Interviewer: How does a small protein grip a site that mixes exposed backbone, hydrophobic patches and arginines? Our target is glutathione-specific gamma-glutamylcyclotransferase from Alphaproteobacteria.

Target: MKNPFFFGYGSLVNKSTHLYENAHTARISGWRRTWRHTPHHPVSLLTATPCAASEIDGLIAEVPNANWQALDERESGYDRHVATTVAHPLSHTPEIAIYAVPLQVPFQSPHAPRILLSYLDVVVQGFLLEYGEEGVARFFATTDGWDTPILNDRATPQYPRARILSPDQTALVDDFIARLAMKPQ

Starting 71-residue minibinder: MEDMSVEELAAEFYQTIELVRQLNMDPDADREEIERLEEYAFELFKEIRKRSDDEDEVNDALSTFMLMFFH

Predicted complex (target, then binder):
């Protein structure tokens, strides 16, 4: 019996942030990545929503000890969904799940949410390392919610897994953010 | 952990999160030690949620811990 996997579309893609085993790049169809705010958090959360015409890049990794209960507890605040449309390089077809905030939660929130730049840095670094600059471009193109302001917390990072990016990596993030400001909202 | 007040649990939780953040910024830090500290922070969060009667305290701890979720 082989272990099940879970699909990550944000920080899981950055292998330097975790020790999950048997990690592989993967793509899921029928989902779209988005920033969302929940009523209880001033920080915008990265999540995914069903979207039939969309596919997003990510990474699959083994569920430790096949223990879904433990992983669900670690991902409390997110719901687990069966994922049957994942393209991956494994020679077998494991059970795969994806975590997303509850789908009926309103996209808008009464709080003034912010995307943490220290978190975005880590996510973009992950996509750069696993997928190259073209993969970073796809991350931005397949993610909604960029009308949420970005809080530049690099000097005093709020994200517990914040990392020091190289000057070139930092410049890449800043360049893509600048491109967002040039787009019609 | 049974001998700690809720106030002490919260202080330990936030100190542990700060240590995790500092270690993640250190290129020489041991990833196994960071994972152990993250697990410790998770255990502290669970105890705070179990014992605290202050909804704002629980929500603040949850929002801090949710930043460490993988998705």
């Amino acid at each position: 019996m082989k272990n099940p996997f879970f699909f990550g579309y944000g920080s899981l893609v950055n292998k330097s942030t975790h020790l999950y085993e048997n990690a592989h790049t993967a793509r899921i169809s029928g989902w779209r990545r988005t920033w969302r705010h929940t009523p209880h958090h001033p920080v915008s959360l990265l999540t995914a929503t069903p979207c039939a015409a969309s596919e997003i890049d990510g990474l699959i990794a083994e569920v430790p000890n096949a223990n879904w209960q433990a992983l669900d507890e670690r991902e409390s605040g997110y719901d687990r969904h069966v994922a049957t449309t994942v393209a991956h390089p494994l020679s077998h077809t494991p059970e795969i799940a994806i975590y997303a905030v509850p789908l009926q939660v309103p996209f808008q929130s009464p709080h003034a949410p912010r995307i943490l730049l220290s978190y975005l840095d880590v996510v973009v670094q992950g996509f750069l390392l696993e997928y190259g600059e073209e993969g970073v471009a796809r991350f931005f193109a397949t993610t909604d919610g960029w009308d949420t302001p970005i809080l530049n917390d690099r000097a005093t990072p709020q994200y517990p897994r914040a990392r020091i990016l190289s000057p070139d990596q930092t410049a890449l993030v800043d360049d893509f953010i600048a491109r967002l400001a040039m787009k019609p909202q | 952990m049974e001998d700690m007040s809720v106030e002490e649990l919260a202080a330990e939780f936030y100190q542990t999160i700060e240590l995790v953040r500092q270690l993640n910024m250190d290129p020489d830090a041991d990833r196994e030690e960071i994972e152990r500290l993250e697990e410790y922070a998770f255990e502290l969060f669970k105890e705070i949620r179990k014992r605290s009667d202050d909804e704002d305290e629980v929500n603040d701890a949850l929002s801090t811990f949710m930043l460490m979720f993988f998705h």

Designer: It has to match each kind of surface at once. All structures and binding effects here are computed, not measured. Substitutions are always in the binder, and the residues they touch are the target's.

Interviewer: Take E39D with F70A. E39, in helix 2, forms a salt bridge with R74, while F70, in the tail, only grazes S11, L12 and R161.

Designer: The mutant is predicted to bind far more tightly and becomes the running best. D39 keeps the bridge, and A70 meets Y119 and makes a backbone hydrogen bond to S11. Binder M66 and L67 also gain contacts. Less bulk may let the tail settle, though neither substitution is tested alone.

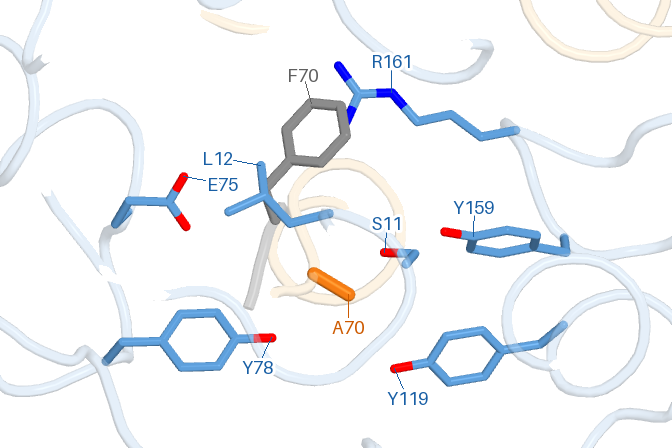
F70A, with the old side chain gray, the new one orange, and target residues including S11, L12 and Y119 blue. Here and below, any dashes link polar atoms that lie close in one sampled model; only those that persist from model to model count as bonds in the text.

Interviewer: What about M25L and S63F? M25, in helix 1, lies against P157, A162, R163 and I164; S63, in helix 3, touches H41.

Designer: The pair is computed to be favorable, and both carry forward. L25 gives up I164, while F63 covers H41, V43 and L45. Burying that largely hydrophobic patch is a plausible contribution.

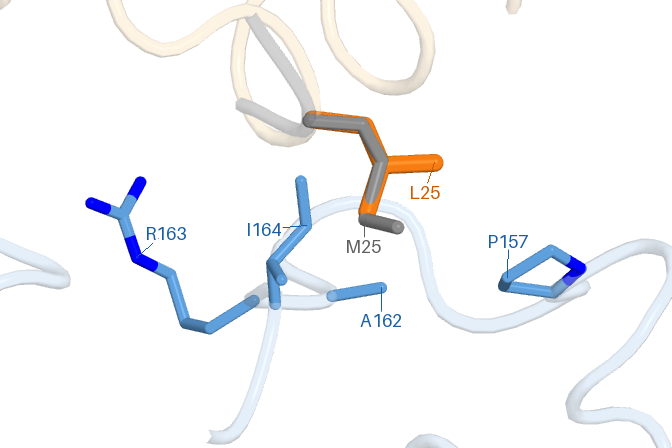
M25L beside target P157, A162, R163 and I164.

Interviewer: And R31M with H71P? R31, in helix 2, hydrogen-bonds to the S16 and T17 backbone. Terminal H71 touches F6, Y9, Y78 and Y99 and hydrogen-bonds to E75.

Designer: Predicted binding is about the same, so the running best stands. M31 rests on H18 and L19. P71 retains histidine's backbone hydrogen bonds to Y9, G10 and L12, which may matter more than the side chain.

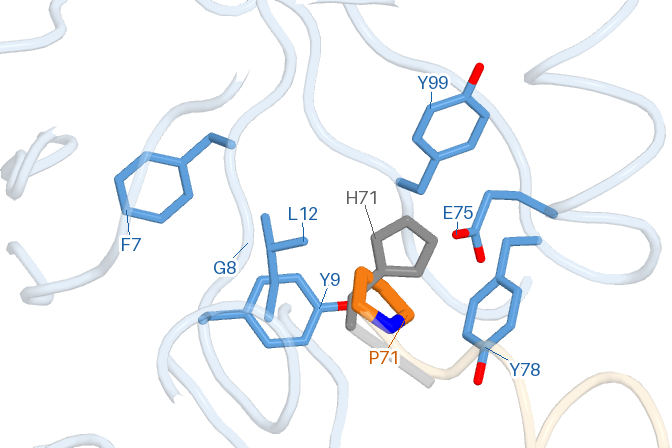
H71P among target Y9, L12, E75 and Y78.

Interviewer: Suppose R31M comes with R21K instead. R21, in helix 1, bonds to the P157 backbone and touches Q158 and P160.

Designer: That is computed to be neutral, and neither is kept. K21 still reaches P157 and P160, so lysine seems an adequate stand-in. M31 again trades hydrogen bonds for packing.

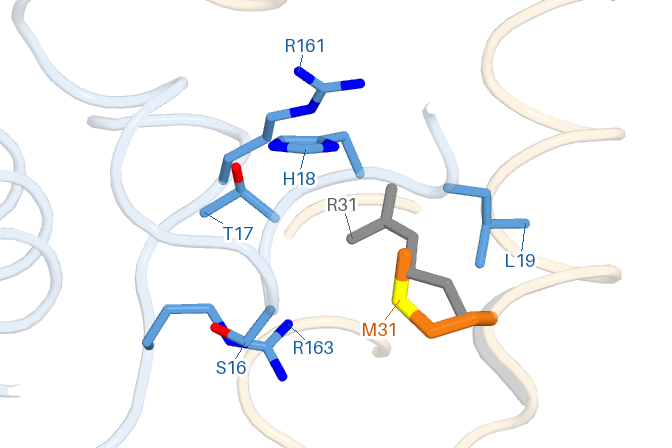
R31M near target S16, T17, H18 and L19.

Interviewer: How about H71P with E35V? E35, in helix 2, touches L19 and bonds to its backbone.

Designer: Modelled binding hardly moves, and the running best stays. V35 keeps the contact without the hydrogen bond, suggesting that bond is dispensable.

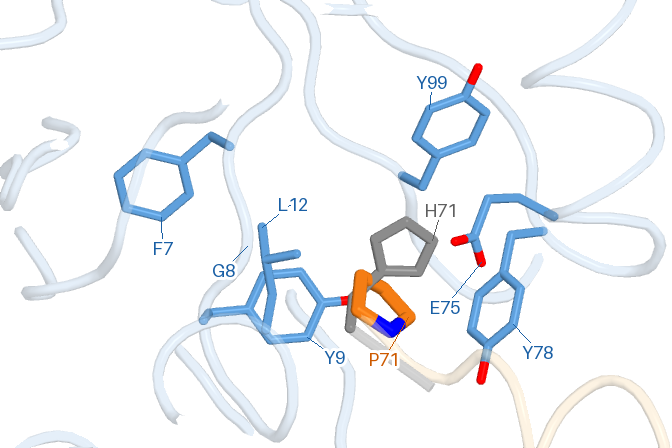
H71P with target Y9, E75, Y78 and Y99.

Interviewer: Consider L25T and D39E. L25 contacts P157, A162 and R163, and D39 pairs with R74.

Designer: No real change is predicted, so neither is adopted. T25 touches A162 and I164, and E39 holds the salt bridge. Either acid appears to serve, which hints that F70A mattered more in the earlier gain.

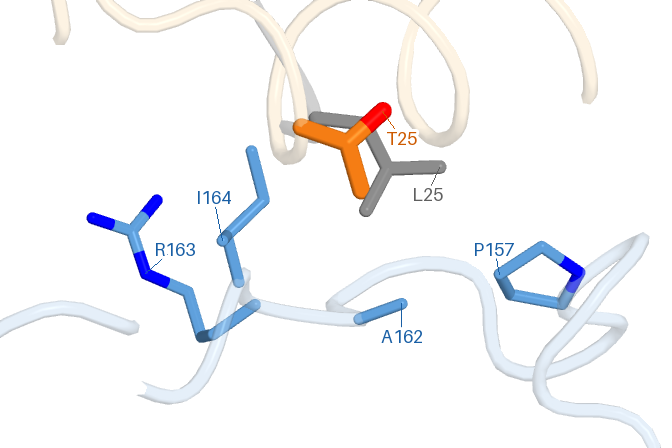
L25T beside target P157, A162, R163 and I164.

Interviewer: What of V20Q with M66Y? V20, in helix 1, just brushes P160. M66, in helix 3, nestles against L45, G77 and Y78, with a backbone hydrogen bond to Y78.

Designer: This mutant is predicted to bind more weakly and is dropped. Q20 gains a bond to the P160 backbone, but Y66 sits on S76 and G77, losing L45 and Y78. The rigid ring may fit poorly where flexible methionine lies.

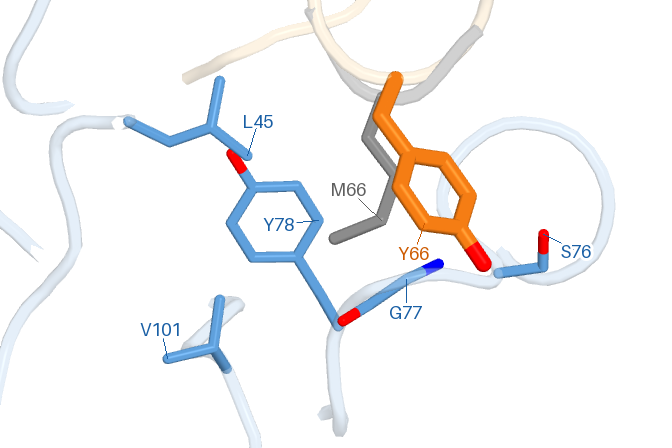
M66Y near target L45, S76, G77 and Y78.

Interviewer: Then R21I and L25F, replacing the arginine bonded to P157 and the leucine against P157, A162 and R163?

Designer: Together they are computed to be unfavorable, so both are set aside. I21 touches Y159 and P160 but loses the hydrogen bond, while F25 adds I164. Binder N24 also loses a backbone bond to target R163. Extra packing perhaps fails to repay those polar losses.

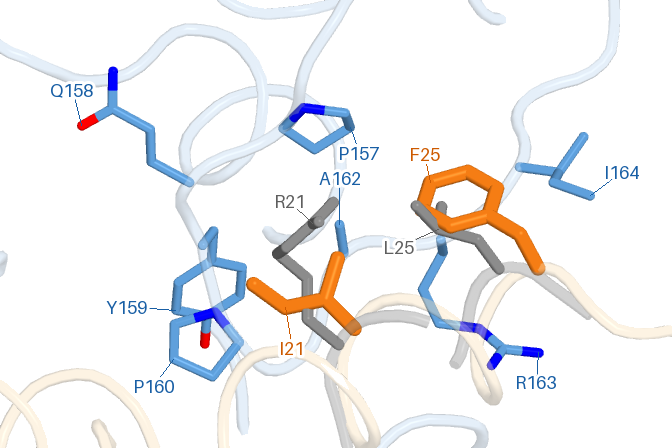
L25F and R21I along the target loop from P157 to I164.

Interviewer: And L25M with E38K? L25 lies on that same loop, and E38, in helix 2, bridges to R74 and R161.

Designer: Weaker binding is predicted, leaving the running best unchanged. M25 regains I164. K38 bonds to the T17 backbone but forfeits the salt bridges and brings positive charge near R74. Charge reversal is a likely cause, though the methionine could contribute.

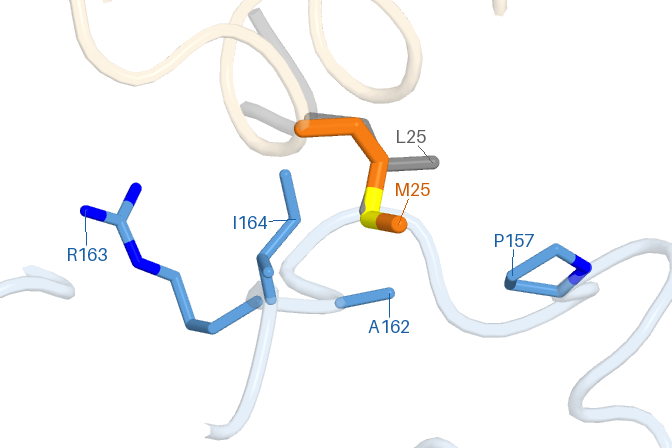
L25M against target P157, A162, R163 and I164.

Interviewer: What happens with F65I and H71P? F65, in helix 3, leans on R74, and H71 sits by E75 and the aromatic cluster around Y9.

Designer: The mutant is predicted to bind more tightly, making it the running best. I65 scarcely reaches R74, and P71 keeps the backbone bonds. Binder K46 gains a salt bridge to target E73, and binder A70 regains its bond to target S11. Earlier H71P mutants were neutral, so F65I or the combination may be responsible, perhaps by letting the binder reseat.

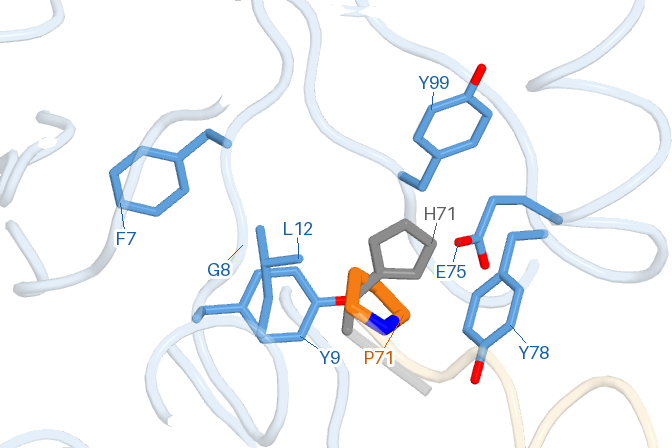
H71P facing target Y9, L12 and Y78.

Interviewer: From there, D60E and P71R? D60, in helix 3, hardly meets H41, while P71 rests on Y9 and Y78.

Designer: Computed binding is essentially level, and neither is retained. E60 hydrogen-bonds to H41, and R71 pairs with E75 while preserving the backbone bonds. The added contacts bring no evident benefit, again suggesting that backbone does the work at position 71.

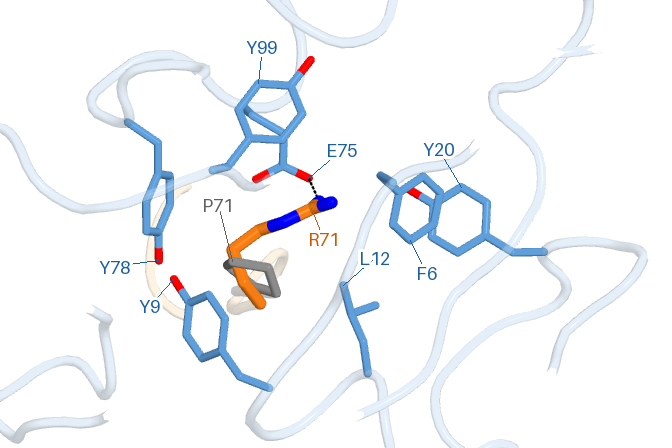
P71R among target Y9, L12, E75, Y78 and Y99.

Interviewer: How do E7A and M68L fare? E7, in helix 1, has no lasting target contact. M68, in helix 3, touches P160 and makes a backbone bond to R161.

Designer: They are computed to be neutral, so the running best holds. A7 makes no steady contact either. L68 keeps both interactions and adds packing against R161, apparently a conservative exchange.

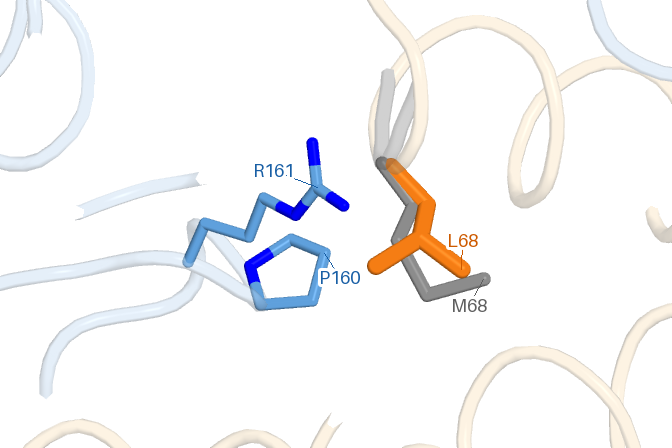
M68L beside target P160 and R161.

Interviewer: And L62N with F63I, in helix 3? L62 touches S76, and F63 spans H41, V43 and L45.

Designer: Predicted affinity is similar, and neither goes forward. N62 only skims G77, while I63 holds H41 and V43. An aromatic ring seems unnecessary there.

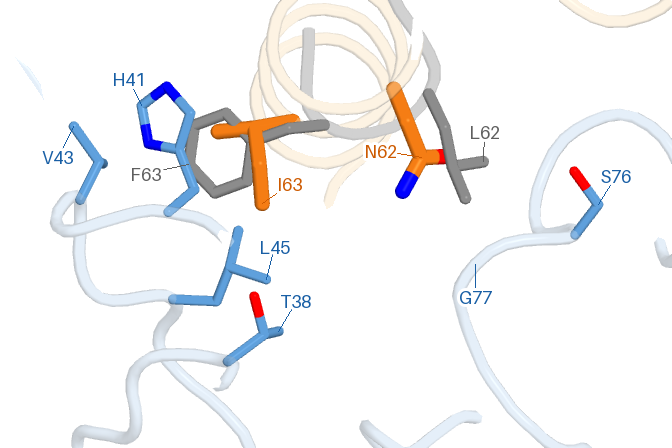
F63I and L62N near target H41, V43, L45, S76 and G77.

Interviewer: What if R31M joins M68L? R31 now bonds to the T17 backbone and lies near R161, and M68 contacts P160 and R161.

Designer: Little difference is predicted, and the running best remains. M31 lies along T17, H18 and L19, and L68 behaves as before. Relief of charge repulsion might offset the lost hydrogen bond.

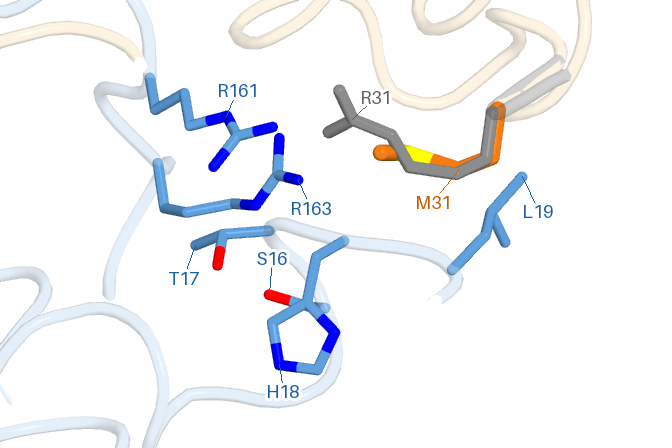
R31M with target T17, H18, L19 and R161.

Interviewer: Take E38I and L67K. E38 pairs with R161, and L67, in helix 3, sits among L45, Y119, Y159 and P160.

Designer: The pair is computed to be unfavorable and is discarded. I38 loses the salt bridge, although binder E35 picks one up with target R161. K67 retains only L45. A charge probably suits that hydrophobic pocket poorly, but the two effects are not separated.

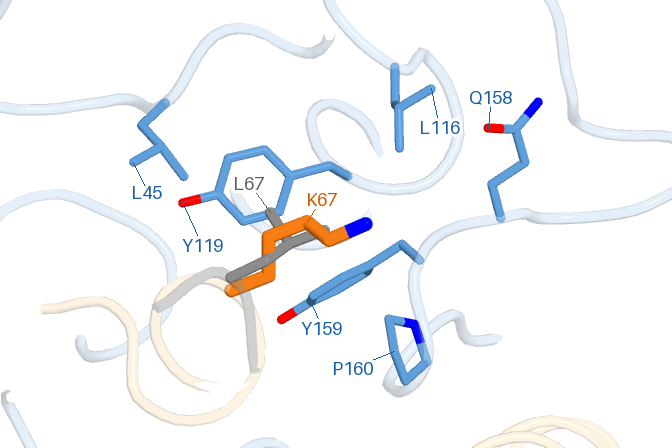
L67K among target L45, Y119, Y159 and P160.

Interviewer: Which design is best overall?

Designer: The one carrying M25L, E39D, S63F, F65I, F70A and H71P. It is predicted to bind far more tightly than the start, with a confidently modelled interface.

Final sequence: MEDMSVEELAAEFYQTIELVRQLNLDPDADREEIERLEDYAFELFKEIRKRSDDEDEVNDALFTIMLMFAP

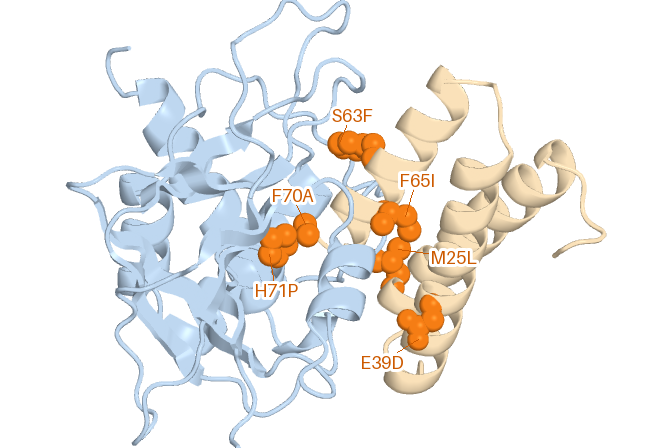
The final complex, with the target pale blue, the binder pale orange, and side chains that differ from the start as orange spheres.

Interviewer: So what does this target want from a binder?

Designer: The predictions favor a tail whose backbone pairs with target Y9 through L12, with small alanine at binder position 70 and latitude at 71. In helix 3, they favor hydrophobic side chains: phenylalanine or isoleucine at 63, methionine at 66, leucine at 67, and methionine or leucine at 68. Acids at 38 and 39 complement target R161 and R74, and arginine or lysine at 21 reaches the target P157 backbone.

Because the substitutions come in pairs, the cautions are inferences: avoid aromatic bulk at binder positions 25, 66 and 70, a charge at 67, and losing the acid at 38 or the hydrogen-bond donor at 21.